Biochemist: The target is the bacterial nucleoid-associated protein A2478_02985: MFNKLKNFKELRDQAKQLQSQLSTETAEGSGAWGKVKVIMNGNQEVQSVIIEPEMLADKEKLEGALKEAINDAIKKIQRIMAMKMQQGGFSLPGM

The starting antibody Fv is: VH: EVQLVESGGGLVQPGGSLRLSCAASGFTFSLYEMHWVRQAPGKGLEWVASIILWNGKTYYADSVKGRFTISADTSKNTAYLQMNSLRAEDTAVYYCARGSEESTFYILYWGQGTLVTVSS VL: DIQMTQSPSSLSASVGDRVTITCRASQSVDSYLAWYQQKPGKAPKLLIYSAWYPPSGVPSRFSGSRSGTDFTLTISSLQPEDFATYYCQQAYSYPYTFGQGTKVEIK

Computed backbone of the complex, before any changes:
């Protein structure tokens, strides 16, 4: 019983360390050839959204560019995570 | 400068096999997606296969599933297309291609192509 | 699979003409649509991505538009170097699919 509780604490502490490491990794997703940018961290938290003013003139184009930028950012973050795991960094349980 | 150089094309009989290679340079290979796109003589473009180099996921056109295998060796910066059970309709120029850095959904760089002829 | 249907299959036009090529997706592809230019004996070149946007280095006479599942490539003033075949391609989902192509001939 005590060994199981100790193992849960160690696992939780490792997960917290990984979350902190992931918060320092960032990637920039792009839409509309960089006219819409989304900066995302390794925990997939959006850090900033940058929209060039001309994109505000057309709602459909802006919505499409924003979706593309978000999905591009997610893909780039997944790539960073895969590279860090290949370099022998710590990994999340279940990853 | 990004360069993609295909090799391994040639004449092969129906039922035969070929392995195409795509030697890549000028970029960090493992960060990208690689694609094979073919074009039969006088015909349009047909997507064949893709590999996501950083996670190893692969995707295939229905016309080639079970016969073709896309793979890569990241230590050699080379993608491959293993083509088995070749048919006359597989006769085409085969291009390798790389996704865009600016937008990861779109193909930006193409090789020169290598001709595969499947004929008796 | 998402089918991409281009029209026309070919056209002839004079230098300076406005040329329009259409591509229809069999289902929604959102704005994940690219246009490629291919000259004889050459690999395709990305001309438009995200339905509307030319990448760096593409002349401003090339533009794209979208209305639902209908997509249009426009060449505002055709030049002699625009003799080529043009393909649309959806990048929404695997398997990726191309239109059958539109051959543009200069008179």
């Amino acid at each position: 019983m005590f060994n199981k509780l100790k193992n849960f604490k160690e696992l939780r502490d490792q997960a917290k360390q990984l979350q902190s490491q992931l918060s320092t990794e960032t990637a920039e997703g792009s839409g509309a050839w960089g006219k819409v940018k989304v900066i995302m961290n390794g925990n997939q938290e959006v850090q900033s959204v940058i929209i060039e003013p001309e994109m505000l003139a057309d709602k459909e184009k802006l919505e499409g560019a924003l979706k593309e930028a978000i999905n591009d950012a997610i893909k780039k973050i997944q790539r960073i995570m895969a590279m860090k795991m290949q370099q022998g960094g710590f990994s999340l349980p279940g990853m | 400068e990004v360069q993609l150089v295909e090799s391994g094309g040639g004449l092969v009989q129906p039922g035969g096999s070929l392995r195409l290679s795509c030697a890549a340079s000028g970029f960090t290979f493992s960060l990208y997606e690689m694609h094979w796109v073919r074009q039969a003589p006088g015909k349009g473009l047909e997507w064949v296969a893709s590999i996501i180099l950083w996670n190893g996921k692969t995707y295939y056109a229905d016309s080639v599933k079970g016969r073709f295998t896309i793979s890569a060796d990241t230590s050699k910066n080379t993608a491959y297309l293993q083509m088995n059970s070749l048919r006359a309709e597989d006769t085409a120029v085969y291009y390798c291609a790389r996704g865009s850095e600016e937008s990861t959904f779109y193909i930006l760089y193409w090789g020169q192509g290598t001709l595969v002829t499947v004929s008796s | 699979d998402i089918q991409m249907t281009q029209s026309p299959s070919s056209l002839s036009a004079s230098v300076g003409d406005r040329v329009t090529i259409t591509c229809r997706a069999s289902q929604s592809v959102d704005s994940y649509l690219a246009w490629y230019q291919q000259k004889p004996g050459k690999a395709p070149k990305l001309l438009i991505y995200s339905a509307w946007y030319p990448p760096s280095g593409v002349p401003s006479r090339f533009s794209g538009s979208r209305s639902g599942t209908d997509f249009t490539l426009t060449i505002s003033s055709l030049q002699p170097e625009d003799f080529a075949t043009y393909y649309c391609q959806q990048a929404y989902s695997y398997p990726y699919t191309f239109g059958q192509g539109t051959k543009v001939e200069i008179k």

How does it sit?

Structural biologist: It lies along the target's helical stretch from E60 to M83 and reaches the loop around W33. The heavy chain's CDR-H3 occupies the middle, with the light chain toward E60 and the other heavy loops toward M83. H: and L: mark the antibody chains, each numbered sequentially, and unprefixed residues are the target's. All structures and binding effects here are computed, not measured. Each mutant is compared with the template, the best design so far.

Biochemist: H:W54 lies against K75, Q78, R79 and A82, and L:S50 hydrogen-bonds to E68. What about H:W54->Q with L:S50->K?

Structural biologist: The mutant ranks far lower, and the model cannot place it reliably. Losing the broad ring or crowding E68 with a long lysine could each be responsible.

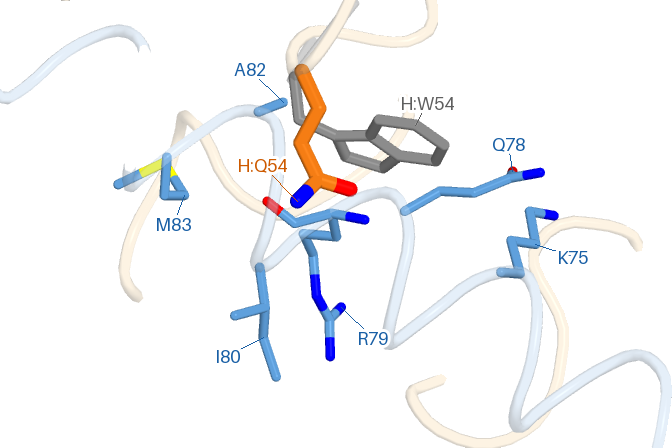
H:W54->Q on the template's pose, near K75, Q78, R79 and A82, with the old side chain gray, the new orange and target residues blue. Dashes in these pictures mark polar contacts in a single prediction; the text goes by what most predictions agree on, which may be fewer bonds.

Biochemist: L:Y32 rests on E68 and hydrogen-bonds to N71. And L:Y32->N?

Structural biologist: It is much less likely to bind, by the model, with no dependable pose. Asparagine is probably too short to do both jobs.

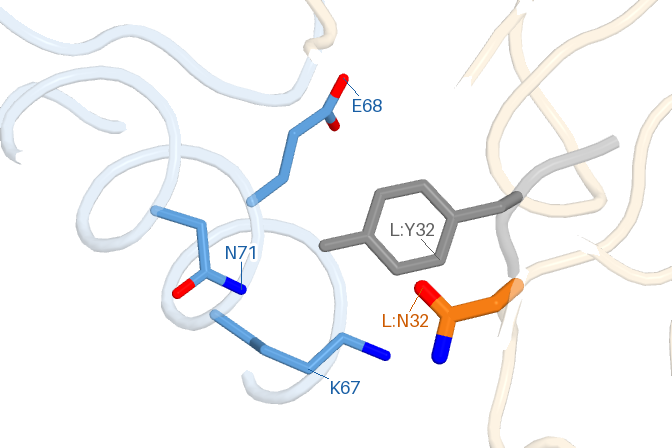
L:Y32->N beside K67, E68 and N71.

Biochemist: L:Y53 touches A32. What does L:Y53->F do?

Structural biologist: The modelled interface improves, making this the template. The ring keeps A32 and adds M55, K61 and A65. Without its hydroxyl, it presumably settles more easily into this largely nonpolar patch.

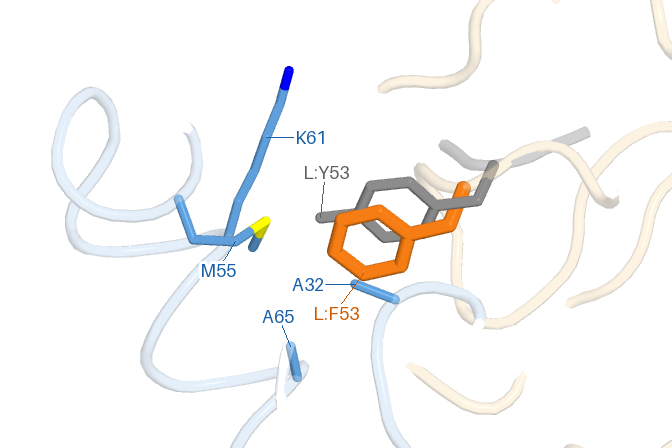
L:Y53->F among A32, M55, K61 and A65.

Biochemist: H:L31 contacts R79 and M83, and its backbone hydrogen-bonds to R79. How does H:L31->Y fare?

Structural biologist: It ranks about level, so the template stays. Tyrosine makes the same contacts, and the backbone bond needs no particular side chain.

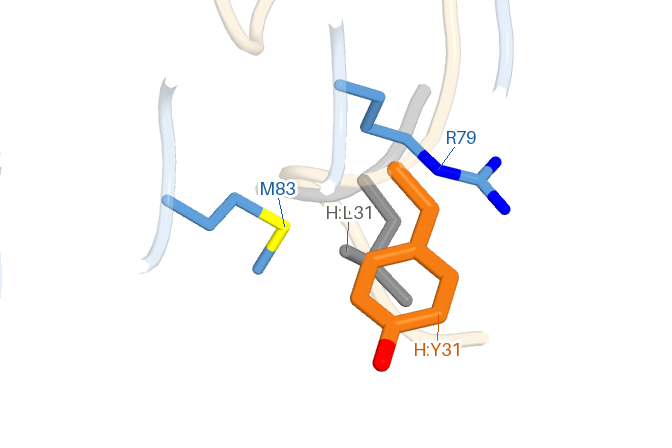
H:L31->Y beside R79 and M83.

Biochemist: L:Y49 covers A32 and W33 and hydrogen-bonds to their backbone, while L:W52 leans on E60 and K61. Suppose we combine L:Y49->F and L:W52->Q?

Structural biologist: That is expected to be a much weaker binder. L:F49 keeps only its packing on W33, and L:Q52 hydrogen-bonds to K61 but leaves E60. Either the missing hydroxyl or the lost indole surface could matter.

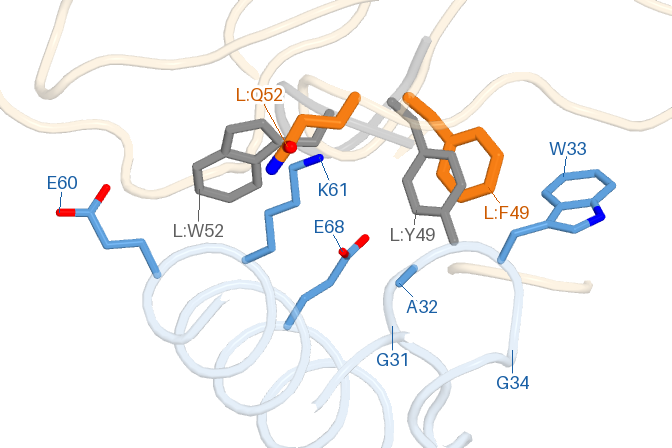
L:Y49->F and L:W52->Q near A32, W33, E60 and K61.

Biochemist: Back at H:L31, against R79 and M83, what about H:L31->F?

Structural biologist: The ranking is essentially unchanged, and leucine stays. Phenylalanine preserves those contacts too, suggesting that various bulky side chains serve equally well.

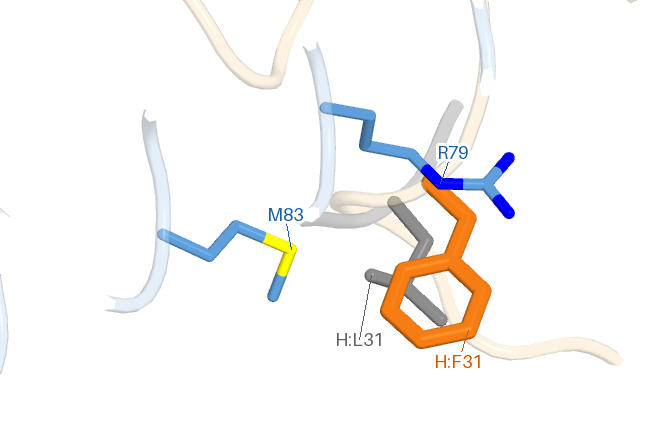
H:L31->F beside R79 and M83.

Biochemist: L:S50 hydrogen-bonds to E68, and L:P55 touches W33. What happens with L:S50->T plus L:P55->R?

Structural biologist: The pair ranks higher and becomes the template. Threonine keeps the bond and adds packing on E68, plausibly through its methyl group. Arginine still lies against W33, which L:L46 now meets too. Neither edit can take the credit alone.

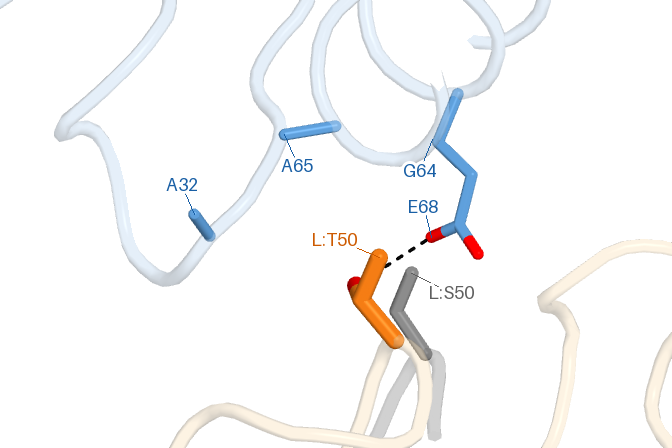
L:S50->T near A32, G64, A65 and E68.

Biochemist: H:E102 touches W33 and makes a backbone hydrogen bond to K76. L:Y49 covers A32 and W33, bonding to the W33 backbone. And H:E102->Q with L:Y49->F?

Structural biologist: The modelled interface deteriorates. H:Q102 touches S30 and W33 but loses K76, L:F49 packs without its hydrogen bond, and H:T104 lets go of D72. Both mutants lacking the L:Y49 hydroxyl fall behind, though neither isolates it.

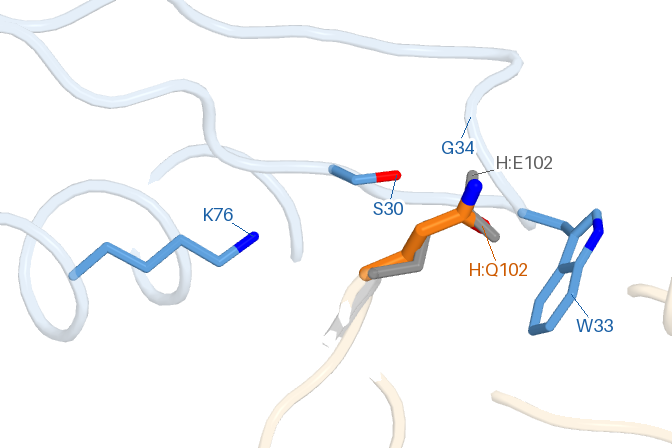
H:E102->Q near S30, W33, G34 and K76.

Biochemist: L:S31 hydrogen-bonds to E68 in this template. What of L:S31->E?

Structural biologist: By the model, binding is far less likely. Glutamate gains a salt bridge to K67 and touches G64, but its bond to E68 goes, as does that of H:Y106. Extra bulk and negative charge probably sit poorly beside E68.

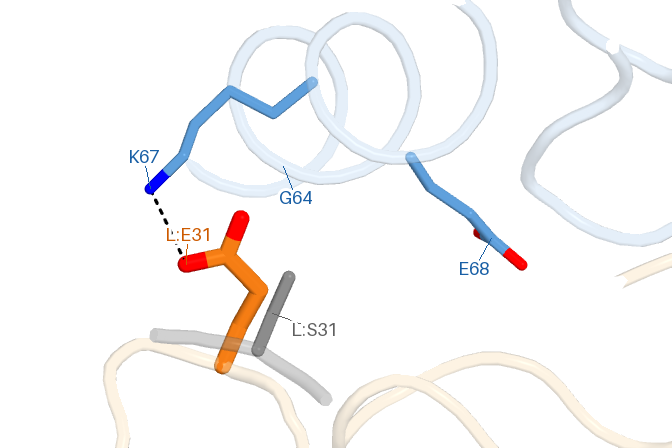
L:S31->E beside G64, K67 and E68.

Biochemist: With L:S31 bonded to E68 and L:W52 against E60 and K61, what about L:S31->L and L:W52->E?

Structural biologist: This mutant ranks much lower and has no trustworthy pose. Leucine cannot replace serine's hydrogen bond, and glutamate may repel E60, but their effects cannot be separated.

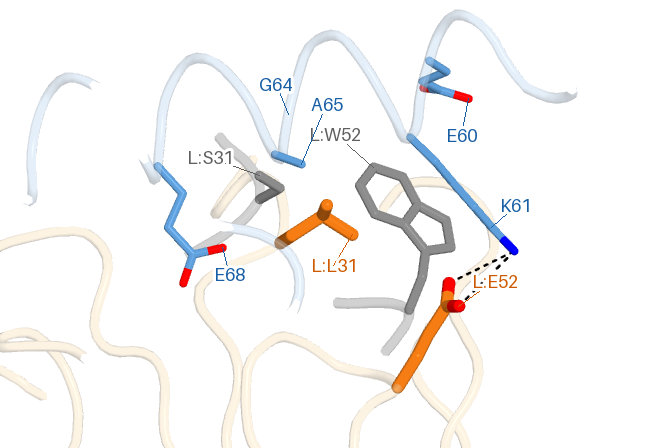
L:S31->L and L:W52->E near E60, K61, G64, A65 and E68.

Biochemist: H:W54 now spans Q78, R79 and A82, with a backbone hydrogen bond to Q86. And H:W54->Y?

Structural biologist: We would expect a far weaker binder. Tyrosine retains only R79 and A82, and both H:E33 and H:T104 lose their bonds to K75. Tryptophan's larger ring seems to steady this end of the interface.

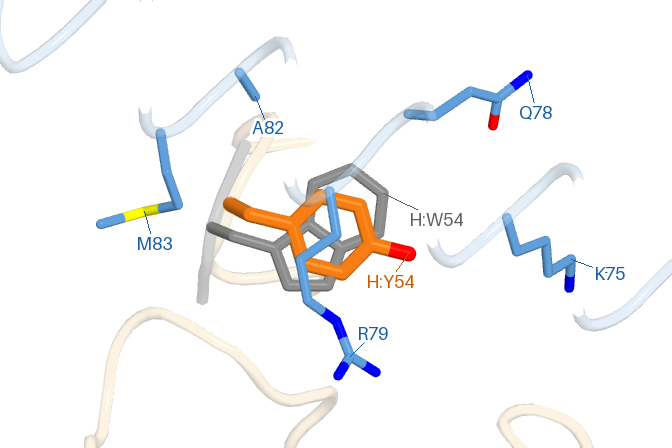
H:W54->Y near K75, Q78, R79, A82 and M83.

Biochemist: H:S103 only grazes S30 and D72. What does H:S103->Y give?

Structural biologist: A much lower rank, and no convincing placement. There may be too little room for a ring between the target's strand and helix.

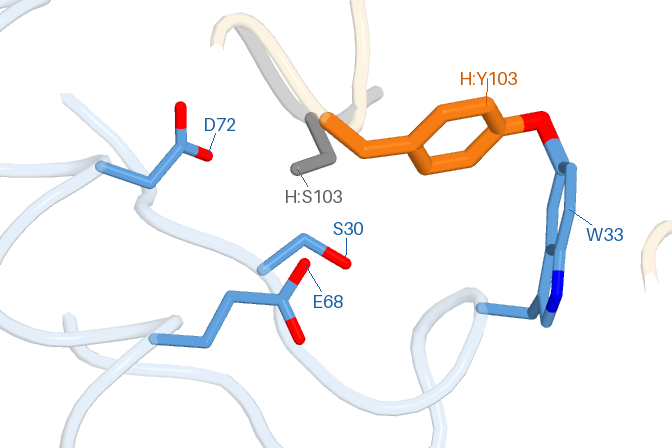
H:S103->Y among S30, W33, E68 and D72.

Biochemist: L:Y32 still rests on E68 and bonds to N71. How about L:Y32->L?

Structural biologist: It is less likely to bind, by the model. Leucine finds no lasting contact, and L:F53 and L:P54 lose their backbone bonds to W33. Like asparagine, it apparently lacks tyrosine's reach.

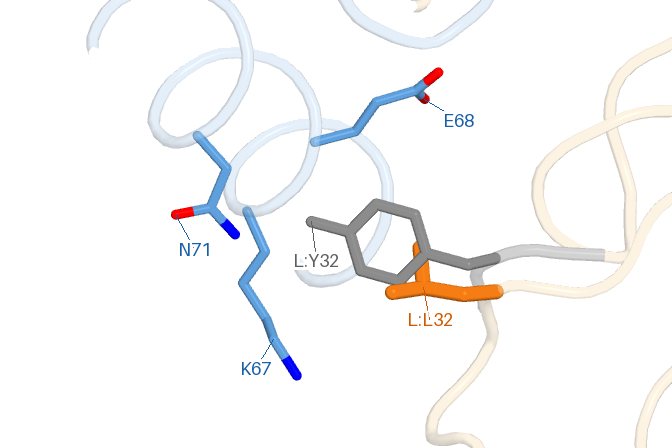
L:Y32->L beside K67, E68 and N71.

Biochemist: Returning to H:S103 and its faint contact with S30 and D72, what about H:S103->N?

Structural biologist: This is expected to be a stronger binder and becomes the template. Asparagine hydrogen-bonds to the S30 backbone and to E68. Its amide seems long enough to bridge strand and helix without tyrosine's bulk.

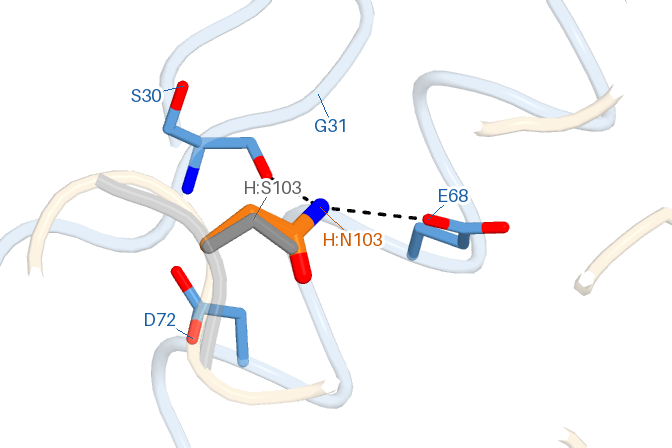
H:S103->N among S30, G31, E68 and D72.

Biochemist: H:F105 lies over N71 and D72. And H:F105->D?

Structural biologist: The modelled interface deteriorates sharply. Aspartate forms a salt bridge with K75, but the ring's packing disappears, and H:E101 loses its bonds to K76 and R79. Placing an acid near D72 may add to the cost.

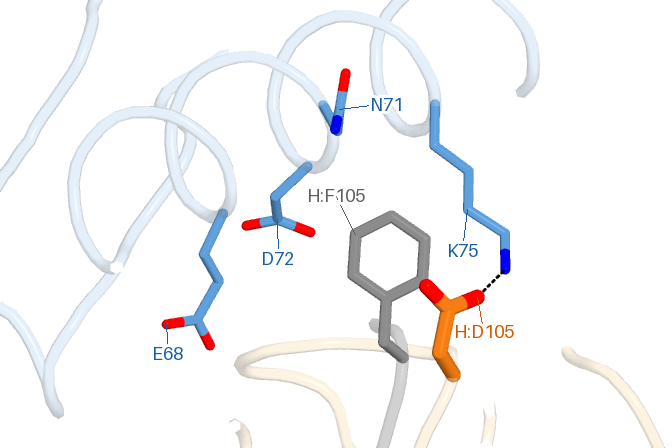
H:F105->D near E68, N71, D72 and K75.

Biochemist: H:N103 links S30 and E68, while L:F53 contacts A32, M55, K61 and A65 and bonds to W33 through its backbone. What about H:N103->S with L:F53->Y?

Structural biologist: Together they rank far lower. Serine keeps E68 but loses S30. Tyrosine touches A32 and bonds to the K61 backbone, abandoning M55 and A65. That agrees with the earlier single edits at both positions.

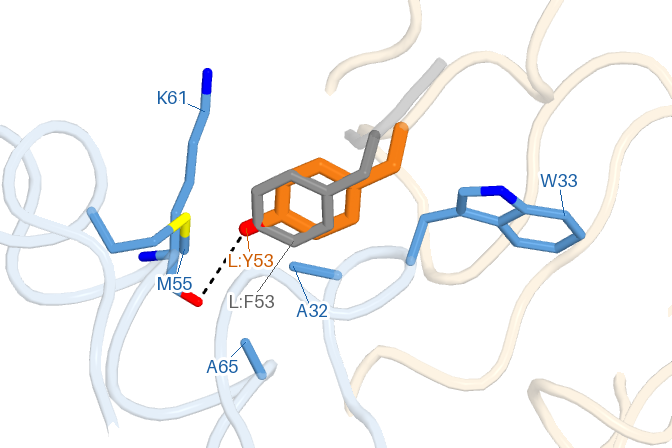
L:F53->Y near A32, W33, M55, K61 and A65.

Biochemist: Which design comes out best?

Structural biologist: The one carrying L:Y53->F, L:S50->T, L:P55->R and H:S103->N. It ranks far above the start, with a confidently predicted interface. Its sequence is: VH: EVQLVESGGGLVQPGGSLRLSCAASGFTFSLYEMHWVRQAPGKGLEWVASIILWNGKTYYADSVKGRFTISADTSKNTAYLQMNSLRAEDTAVYYCARGSEENTFYILYWGQGTLVTVSS VL: DIQMTQSPSSLSASVGDRVTITCRASQSVDSYLAWYQQKPGKAPKLLIYTAWFPRSGVPSRFSGSRSGTDFTLTISSLQPEDFATYYCQQAYSYPYTFGQGTKVEIK

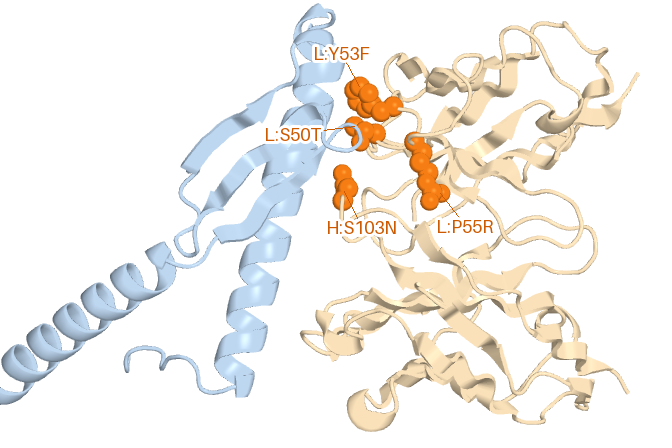
The final complex, with the target pale blue, the binder pale orange and side chains that differ from the start as orange spheres.

Biochemist: So what does this target want?

Structural biologist: The predictions favor aromatic side chains along its helical face: tryptophan at H:54 over Q78 to M83, phenylalanine at H:105 over N71 and D72, and tyrosine at L:32 reaching N71. Phenylalanine at L:53 suits the patch around M55 and A65. L:Y49 and L:W52 look worth keeping, although they change only in paired edits.

Around E68, the model prefers compact, neutral hydrogen-bonding groups: H:N103, L:S31 and L:T50, the last supported only together with L:R55 against W33. H:31 accepts leucine, phenylalanine or tyrosine.

The predictions argue against shrinking the anchoring rings, putting a ring at H:103, or adding acids near E68 and D72, even when they gain a salt bridge to a neighboring lysine.